The target was the tail assembly chaperone from Rhodobacterales.

Target sequence: MTKFILADTPRYWWPVVVNMPDTDNPGQFAERTFKVLFEPRDQDAEAAERACVLAILDVEEQLKEDRMSLAAVIKDWDEIVDTDKTPVPFNAAKVDQMLRQPWARVAVWTAYHESMAGGAHLGN

Starting nanobody binder, numbered sequentially along the chain: QVQLQESGGGSVQAGGSLRLSCVASGSISPMDEMDWYRQAPGKQRELVAGIVISGYKIYGDFVKGRFTISRDNAKNTVYLQMDSLKPEDTAVYYCAAVRLDLFTGMNVYWGHGTQVTVSS

Folding the sequences together gives this model.
């Protein structure tokens, strides 16, 4: 039985751009892309998550909590393939596997927070 | 090494205003996130406001439109404009900054804090 959601939070597809080493051009980076279906937290929940993660002193525990925090806002994905070029199905184990890759985790973090800026044109 | 320096704290009467600043030095690039936290004696540190490099802002529920966070990426500086101050806003205000790190997820840096005192 699904719980009643007091406030609707939209779900939307968003591109994730991963900047990672290019295996074909040593010493250079390449952009890799996929798409994630985000369901963002409301502002109160987002503030609580941010405060919680930043309060953790142990580096390993902080990283684990940050992965879990990101995983919670990811509801689906597309355009992720394995080494055989077969699409990787979306599930919790595969999300955790993806977020353990440093380049992917940084890219997802960035994409999520960009999606929440509402397309604001602020300087970098 | 990244170092954070807060300024702009002080004493003010209830209803008054203060503007806090925090500079992140020792970094070539802008921080991915800059935040303000506060801690009153005997209480846990709590988020006041945060701003991500993309411009996304978040505020603690007690702010209720009284504070405004902003940042200047070229100066690696975050600001907190505090208006309509109340005695319960009395605390040490800490700047925090986040830099994403490929191996640790994120590095978090903390300032030494600046005292804000609001008298009745």

All structures and outcomes described here were computed predictions, not laboratory measurements.

## Candidate 1: p.Leu102Val

The predicted binding verdict for p.Leu102Val was an improvement on the starting design. In the binder's CDR3 loop, both leucine and valine rested against target Pro102 and Trp103. The partners were unchanged, but the shorter, branched valine may have fitted this nonpolar surface more neatly. This candidate became the running best.

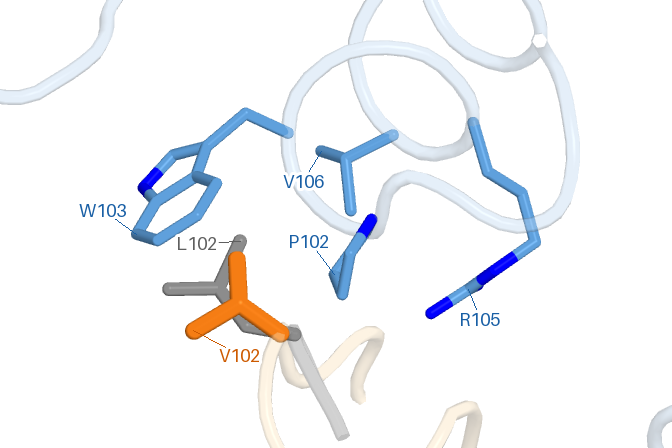
The p.Leu102Val edit, with the old side chain gray, the new one orange, and target Pro102, Trp103, Arg105 and Val106 blue. These views use one predicted model apiece and draw its polar contacts as dashes; the text counts only contacts that most of the models share.

## Candidate 2: p.Val98Tyr

The p.Val98Tyr edit left the nanobody a far weaker predicted binder than the running best. Binder Val98, in CDR3, had made a hydrophobic contact with target Leu54, and the variant could not be placed reliably on the target. Tyrosine's ring was probably too bulky for that space. Valine stayed.

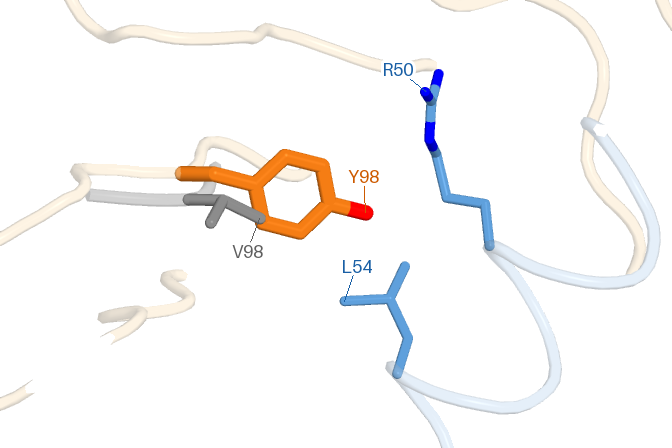
The p.Val98Tyr edit beside target Arg50 and Leu54.

## Candidate 3: p.Ile58Leu

For the p.Ile58Leu variant, predicted affinity stayed about level with the running best. Binder Ile58, in CDR2, had lain against target Glu46, Ala47 and Arg50; leucine kept these partners and also reached Gln43. This stretch of helix apparently accepted either of the equally sized hydrophobic side chains. The edit was not carried forward.

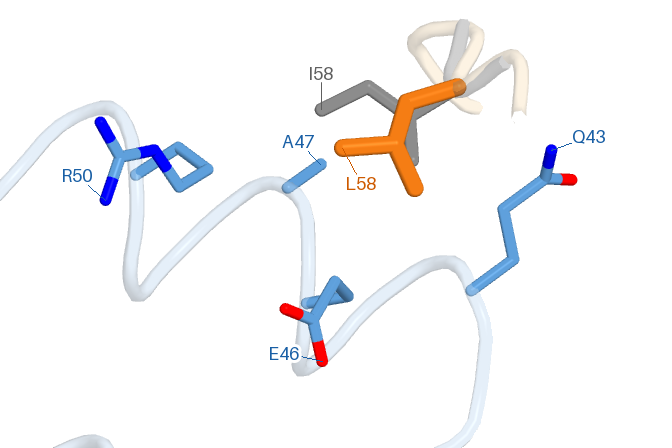
The p.Ile58Leu edit with target Gln43, Glu46, Ala47 and Arg50.

## Candidate 4: p.Ile28Asp, p.Arg99Glu, p.Asn107Asp

With p.Ile28Asp, p.Arg99Glu and p.Asn107Asp, the nanobody was predicted to be a better binder than the running best. Binder position 28 in CDR1 and positions 99 and 107 in CDR3 had no lasting contact with the target before or after, so contacts did not explain the gain. Each edit made the binder more negative, which might have altered loop shape or longer-range electrostatics, but none could be credited alone. All three entered the running best.

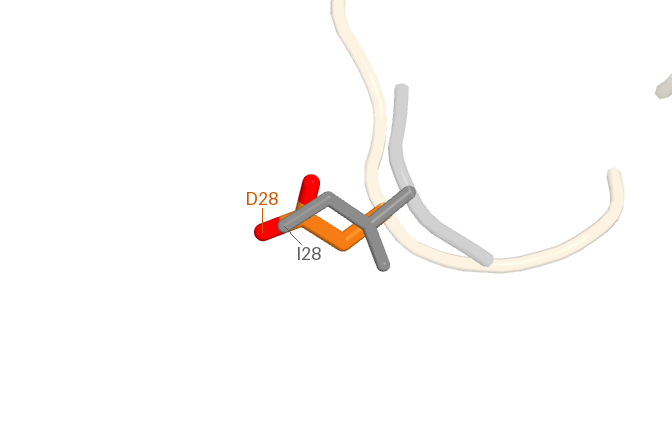
The p.Ile28Asp edit, with no target residue near enough to be drawn.

## Candidate 5: p.Glu33Gln, p.Ser54Leu, p.Tyr56Arg

The computed verdict for p.Glu33Gln, p.Ser54Leu and p.Tyr56Arg was that binding worsened greatly. Binder Glu33, in CDR1, had formed a salt bridge with target Arg50. In CDR2, Ser54 had hydrogen-bonded to the backbone of target His113 and touched Glu114, while Tyr56 had covered target Glu46, Met116 and Ala117.

The variant had no dependable bound arrangement. Glutamine lacks glutamate's charge, leucine lacks serine's hydroxyl, and arginine lacks tyrosine's ring, so any of the edits could have contributed. None was kept.

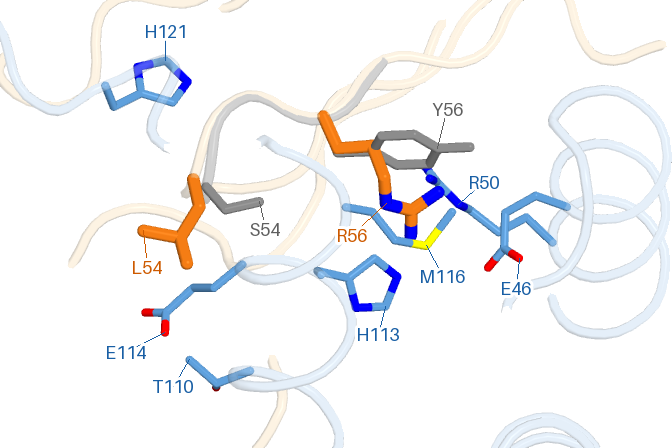
The p.Tyr56Arg and p.Ser54Leu edits laid onto the earlier design's pose, near target Glu46, His113, Glu114 and Met116.

## Candidate 6: p.Ser54Gly, p.Ile58Leu, p.Val102Ile

Together, p.Ser54Gly, p.Ile58Leu and p.Val102Ile left a weaker predicted binder. Binder Gly54 gave up serine's contacts with target His113 and Glu114 and made a backbone hydrogen bond to His121 instead. Binder Leu58 kept target Gln43 and Glu46 but lost Ala47 and Arg50, while binder Ile102 added target Val106. Binder Glu33 also lost its close packing against target Arg50.

Since p.Ile58Leu alone had been neutral, the missing serine hydroxyl was a plausible cause, though it was not isolated. The running best stood.

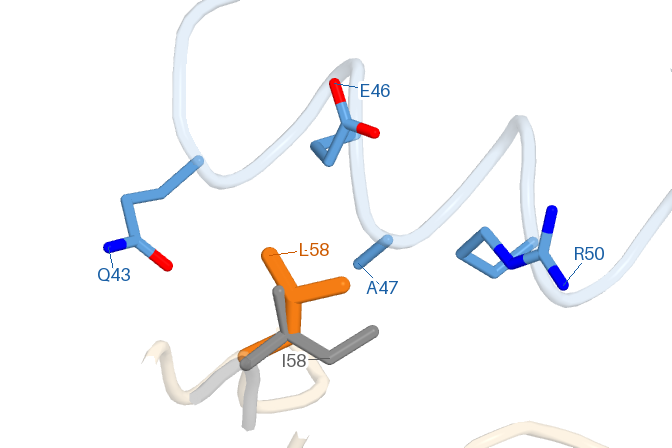
The p.Ile58Leu edit among target Gln43, Glu46, Ala47 and Arg50.

## Candidate 7: p.Glu33Trp, p.Thr104Tyr, p.Met106Gln

For the variant with p.Glu33Trp, p.Thr104Tyr and p.Met106Gln, modelled affinity fell sharply. Binder Trp33 lay against target Arg50 and His113 and hydrogen-bonded to the latter, but could not form glutamate's salt bridge. In CDR3, Tyr104 only grazed target Val59, Gln62 and Leu63, where threonine had grazed Leu63. Binder Gln106 traded methionine's packing against target Gln62 and Asp66 for a hydrogen bond to Asp66.

Elsewhere, binder Asp35 gained a salt bridge to target Arg50, and binder Val102 a backbone hydrogen bond to target Arg105. However, binder Asp32 and Val52 lost target Trp109, and binder Val98 lost target Leu54. The new polar bonds apparently did not repay the lost packing, and the edits were dropped.

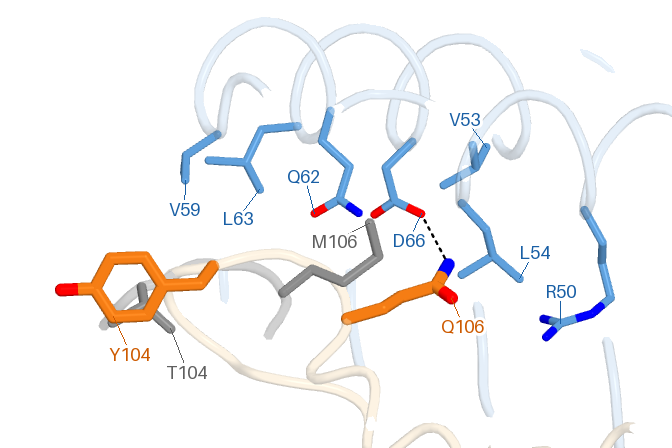
The p.Met106Gln and p.Thr104Tyr edits near target Val59, Gln62, Leu63 and Asp66.

## Candidate 8: p.Ile51Asp

With p.Ile51Asp, the nanobody was expected to bind about on par with the running best. Neither residue at this CDR2 position held a steady contact with the target. Binder Tyr56 gained contact with target His113, while binder Asp101 lost a backbone hydrogen bond to target Arg105, shifts that may have offset each other. Isoleucine was retained.

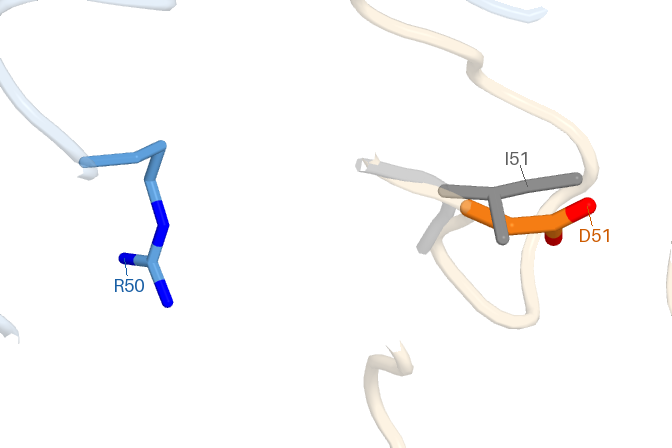
The p.Ile51Asp edit with target Arg50.

## Candidate 9: p.Val52Thr

The predicted verdict for p.Val52Thr was improved binding. Binder Val52, in CDR2, had touched target Trp109 and His113, whereas threonine touched only His113, so the contacts alone did not explain the gain. Threonine keeps valine's branched shape but replaces a methyl with a hydroxyl, which may have suited the partly polar surroundings of the histidine. The edit joined the running best.

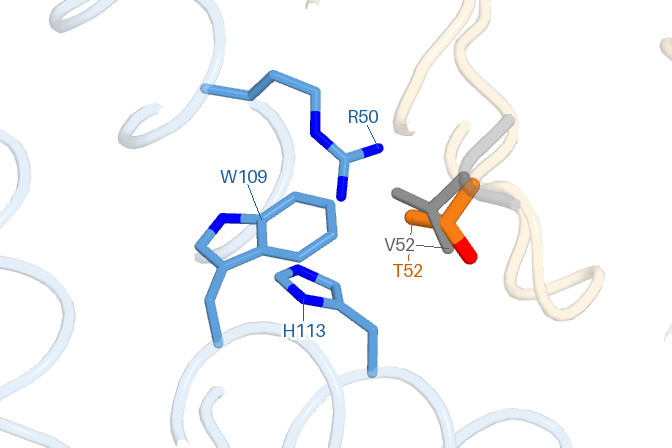
The p.Val52Thr edit beside target Arg50, Trp109 and His113.

## Candidate 10: p.Lys57Arg, p.Val102Ile, p.Thr104Val

The combination of p.Lys57Arg, p.Val102Ile and p.Thr104Val left a much weaker predicted binder. Binder Lys57, in CDR2, had made a backbone hydrogen bond to target Gln43; arginine merely brushed that residue, and binder Ile58 lost it too. In CDR3, Ile102 kept target Trp103 but lost Pro102, and Val104 lost threonine's faint contact with target Leu63. Both loops seemed to loosen, with no single edit identifiable as the cause. All were discarded.

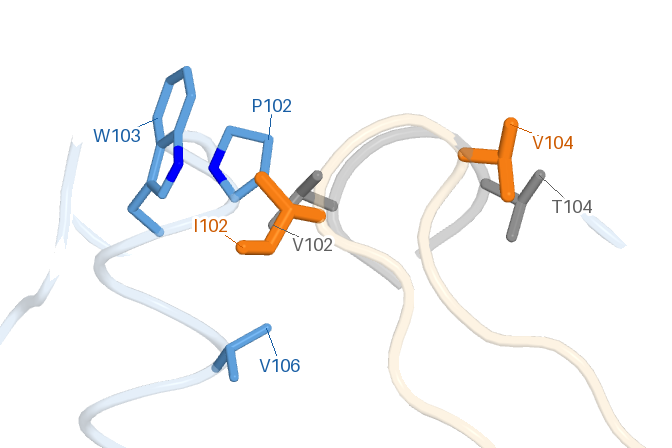
The p.Val102Ile and p.Thr104Val edits with target Pro102, Trp103 and Val106.

## Candidate 11: p.Leu100Tyr

For the p.Leu100Tyr variant, computed affinity fell below the running best. Tyrosine, like leucine at this CDR3 position, sat against target Val106 and Trp109. Yet binder Asp32 lost target Trp109, binder Tyr56 lost target Ala117, and binder Lys57 lost its hydrogen bond to target Gln43. The larger ring may have kept its own partners by nudging the rest of the binder aside. Leucine stayed.

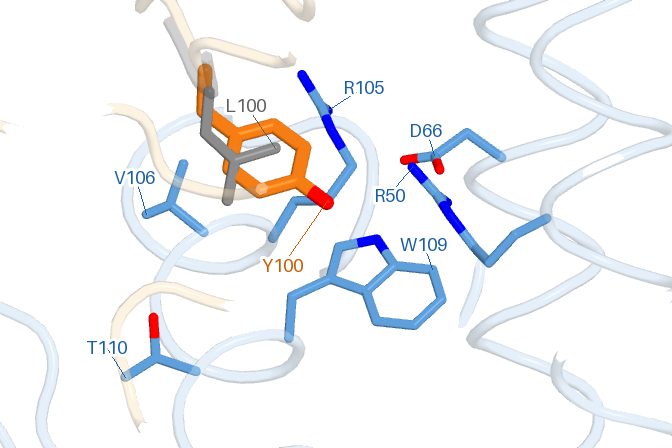
The p.Leu100Tyr edit near target Arg105, Val106, Trp109 and Thr110.

## Candidate 12: p.Asp32Glu, p.Thr104Gln, p.Gly105Gln

With p.Asp32Glu, p.Thr104Gln and p.Gly105Gln, the nanobody was predicted to be a far poorer binder. Binder Asp32, in CDR1, had leaned on target Trp109. In CDR3, Thr104 had skimmed target Leu63, and Gly105 had made a backbone hydrogen bond to target Arg105. No trustworthy complex emerged for the variant. Every edit added bulk, so crowding was a reasonable but unconfirmed explanation. The edits were set aside.

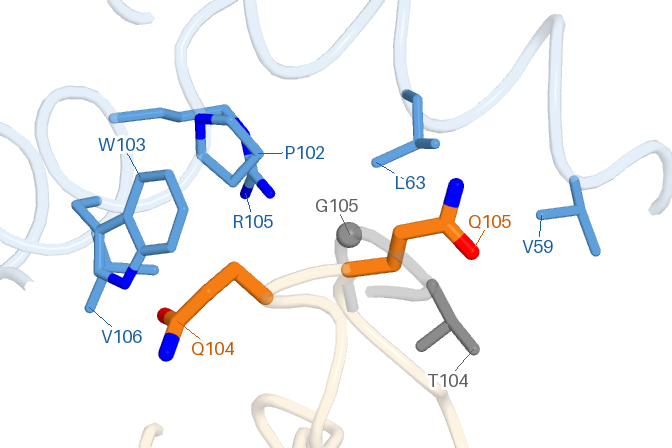
The p.Thr104Gln and p.Gly105Gln edits laid onto the earlier design's pose, near target Val59, Leu63, Trp103 and Arg105.

## Candidate 13: p.Val102Met

The modelled verdict for p.Val102Met was that binding worsened. Methionine in the binder's CDR3 kept valine's contact with target Trp103 but lost Pro102. As valine had also outperformed leucine, this patch appeared to prefer a compact side chain to a longer, more flexible one. Valine remained.

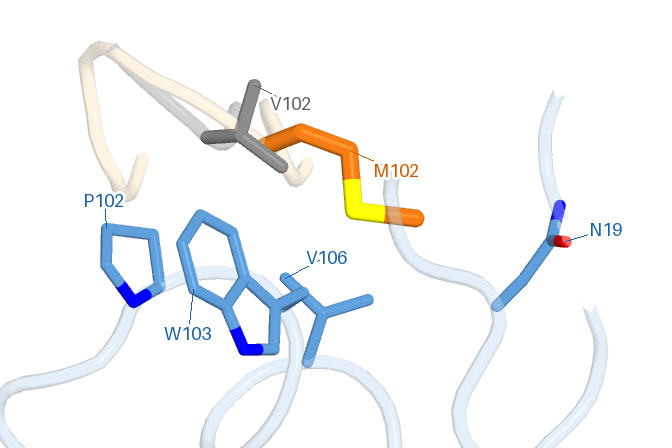
The p.Val102Met edit with target Asn19, Pro102, Trp103 and Val106.

## Candidate 14: p.Asp35Glu, p.Tyr59Asn, p.Val102Ile

The edits p.Asp35Glu, p.Tyr59Asn and p.Val102Ile left a far weaker predicted binder. Binder Asp35, in CDR1, had lightly touched target Arg50 and Leu54, and binder Tyr59, in CDR2, had brushed target Gln43 and Ala47. Binder Val102 had rested on target Pro102 and Trp103. The variant's placement was too uncertain for contacts to explain the loss. Every candidate with p.Val102Ile had fared worse, but always alongside other edits, so its own effect was unresolved. Nothing was carried forward.

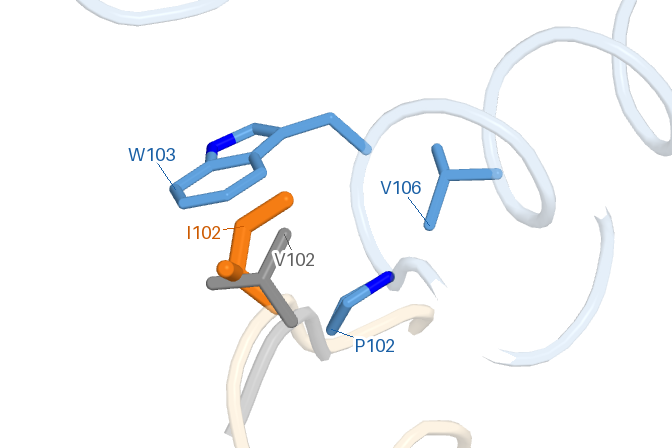
The p.Val102Ile edit beside target Pro102, Trp103 and Val106.

## Candidate 15: p.Tyr59His

For the p.Tyr59His variant, predicted affinity fell. Histidine kept tyrosine's glancing contacts with target Gln43 and Ala47, but its CDR2 neighbour Ile58 lost target Glu46. Tyrosine may therefore have mattered more for supporting the loop than for touching the target. It stayed in the running best.

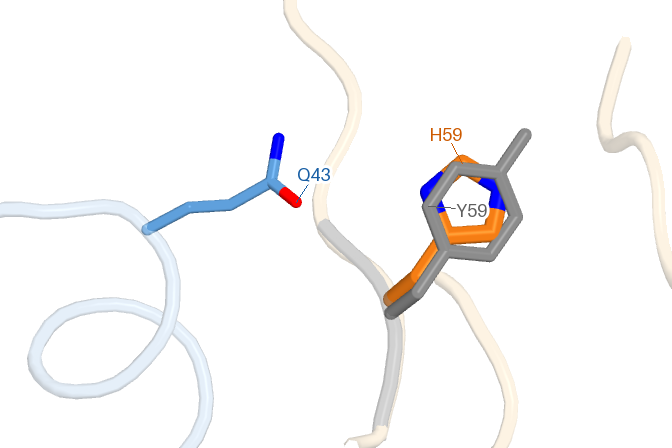
The p.Tyr59His edit with target Gln43.

## Candidate 16: p.Gly105Ala

With p.Gly105Ala, the nanobody was expected to be a far poorer binder than the running best. Alanine lost glycine's backbone hydrogen bond to target Arg105 and only grazed Leu63. Farther away, binder Tyr37 lost target Ala51, binder Met106 lost target Gln62, and binder Lys57 lost its hydrogen bond to target Gln43. Glycine allows close approaches and backbone angles that other residues resist, so even an added methyl may have reshaped CDR3. Glycine was kept.

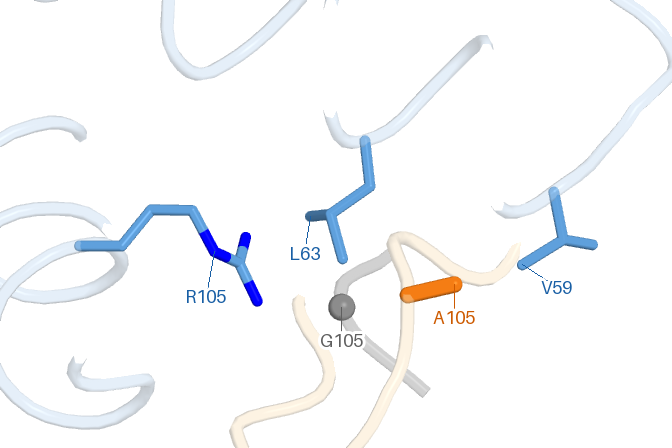
The p.Gly105Ala edit near target Val59, Leu63 and Arg105.

## The final design

The overall best was candidate 9, carrying p.Ile28Asp, p.Val52Thr, p.Arg99Glu, p.Leu102Val and p.Asn107Asp. It was predicted to bind far better than the starting design, with moderate confidence in its modelled interface.

Final sequence: QVQLQESGGGSVQAGGSLRLSCVASGSDSPMDEMDWYRQAPGKQRELVAGITISGYKIYGDFVKGRFTISRDNAKNTVYLQMDSLKPEDTAVYYCAAVELDVFTGMDVYWGHGTQVTVSS

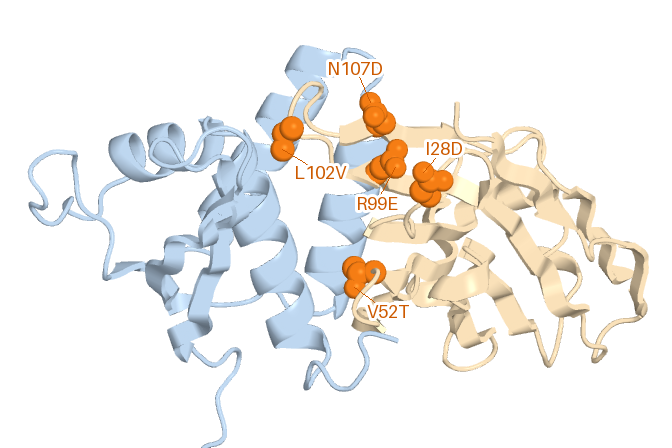
The whole final complex, with the target pale blue, the binder pale orange, and side chains that differ from the start as orange spheres.

## What the predictions favored

In CDR3, the predictions favored modestly sized hydrophobic side chains: Val98 against target Leu54, Leu100 against target Val106 and Trp109, and Val102 against target Pro102 and Trp103. They strongly favored binder Gly105, with its backbone hydrogen bond to target Arg105. In CDR2, they preferred threonine at 52 beside target His113 and tyrosine at 59, and accepted isoleucine or leucine at 58.

The best design also kept binder Glu33 paired with target Arg50, binder Ser54 bonded to the backbone of target His113, and the packing of binder Asp32, Tyr56 and Met106, although these positions were only edited in combinations. Acidic residues at binder positions 28, 99 and 107 helped as a group, without steady target contact.

The clearest thing to avoid was added bulk at binder positions 98, 100, 102 and 105. Trading established packing for new polar bonds was also disfavored in the candidate that did so.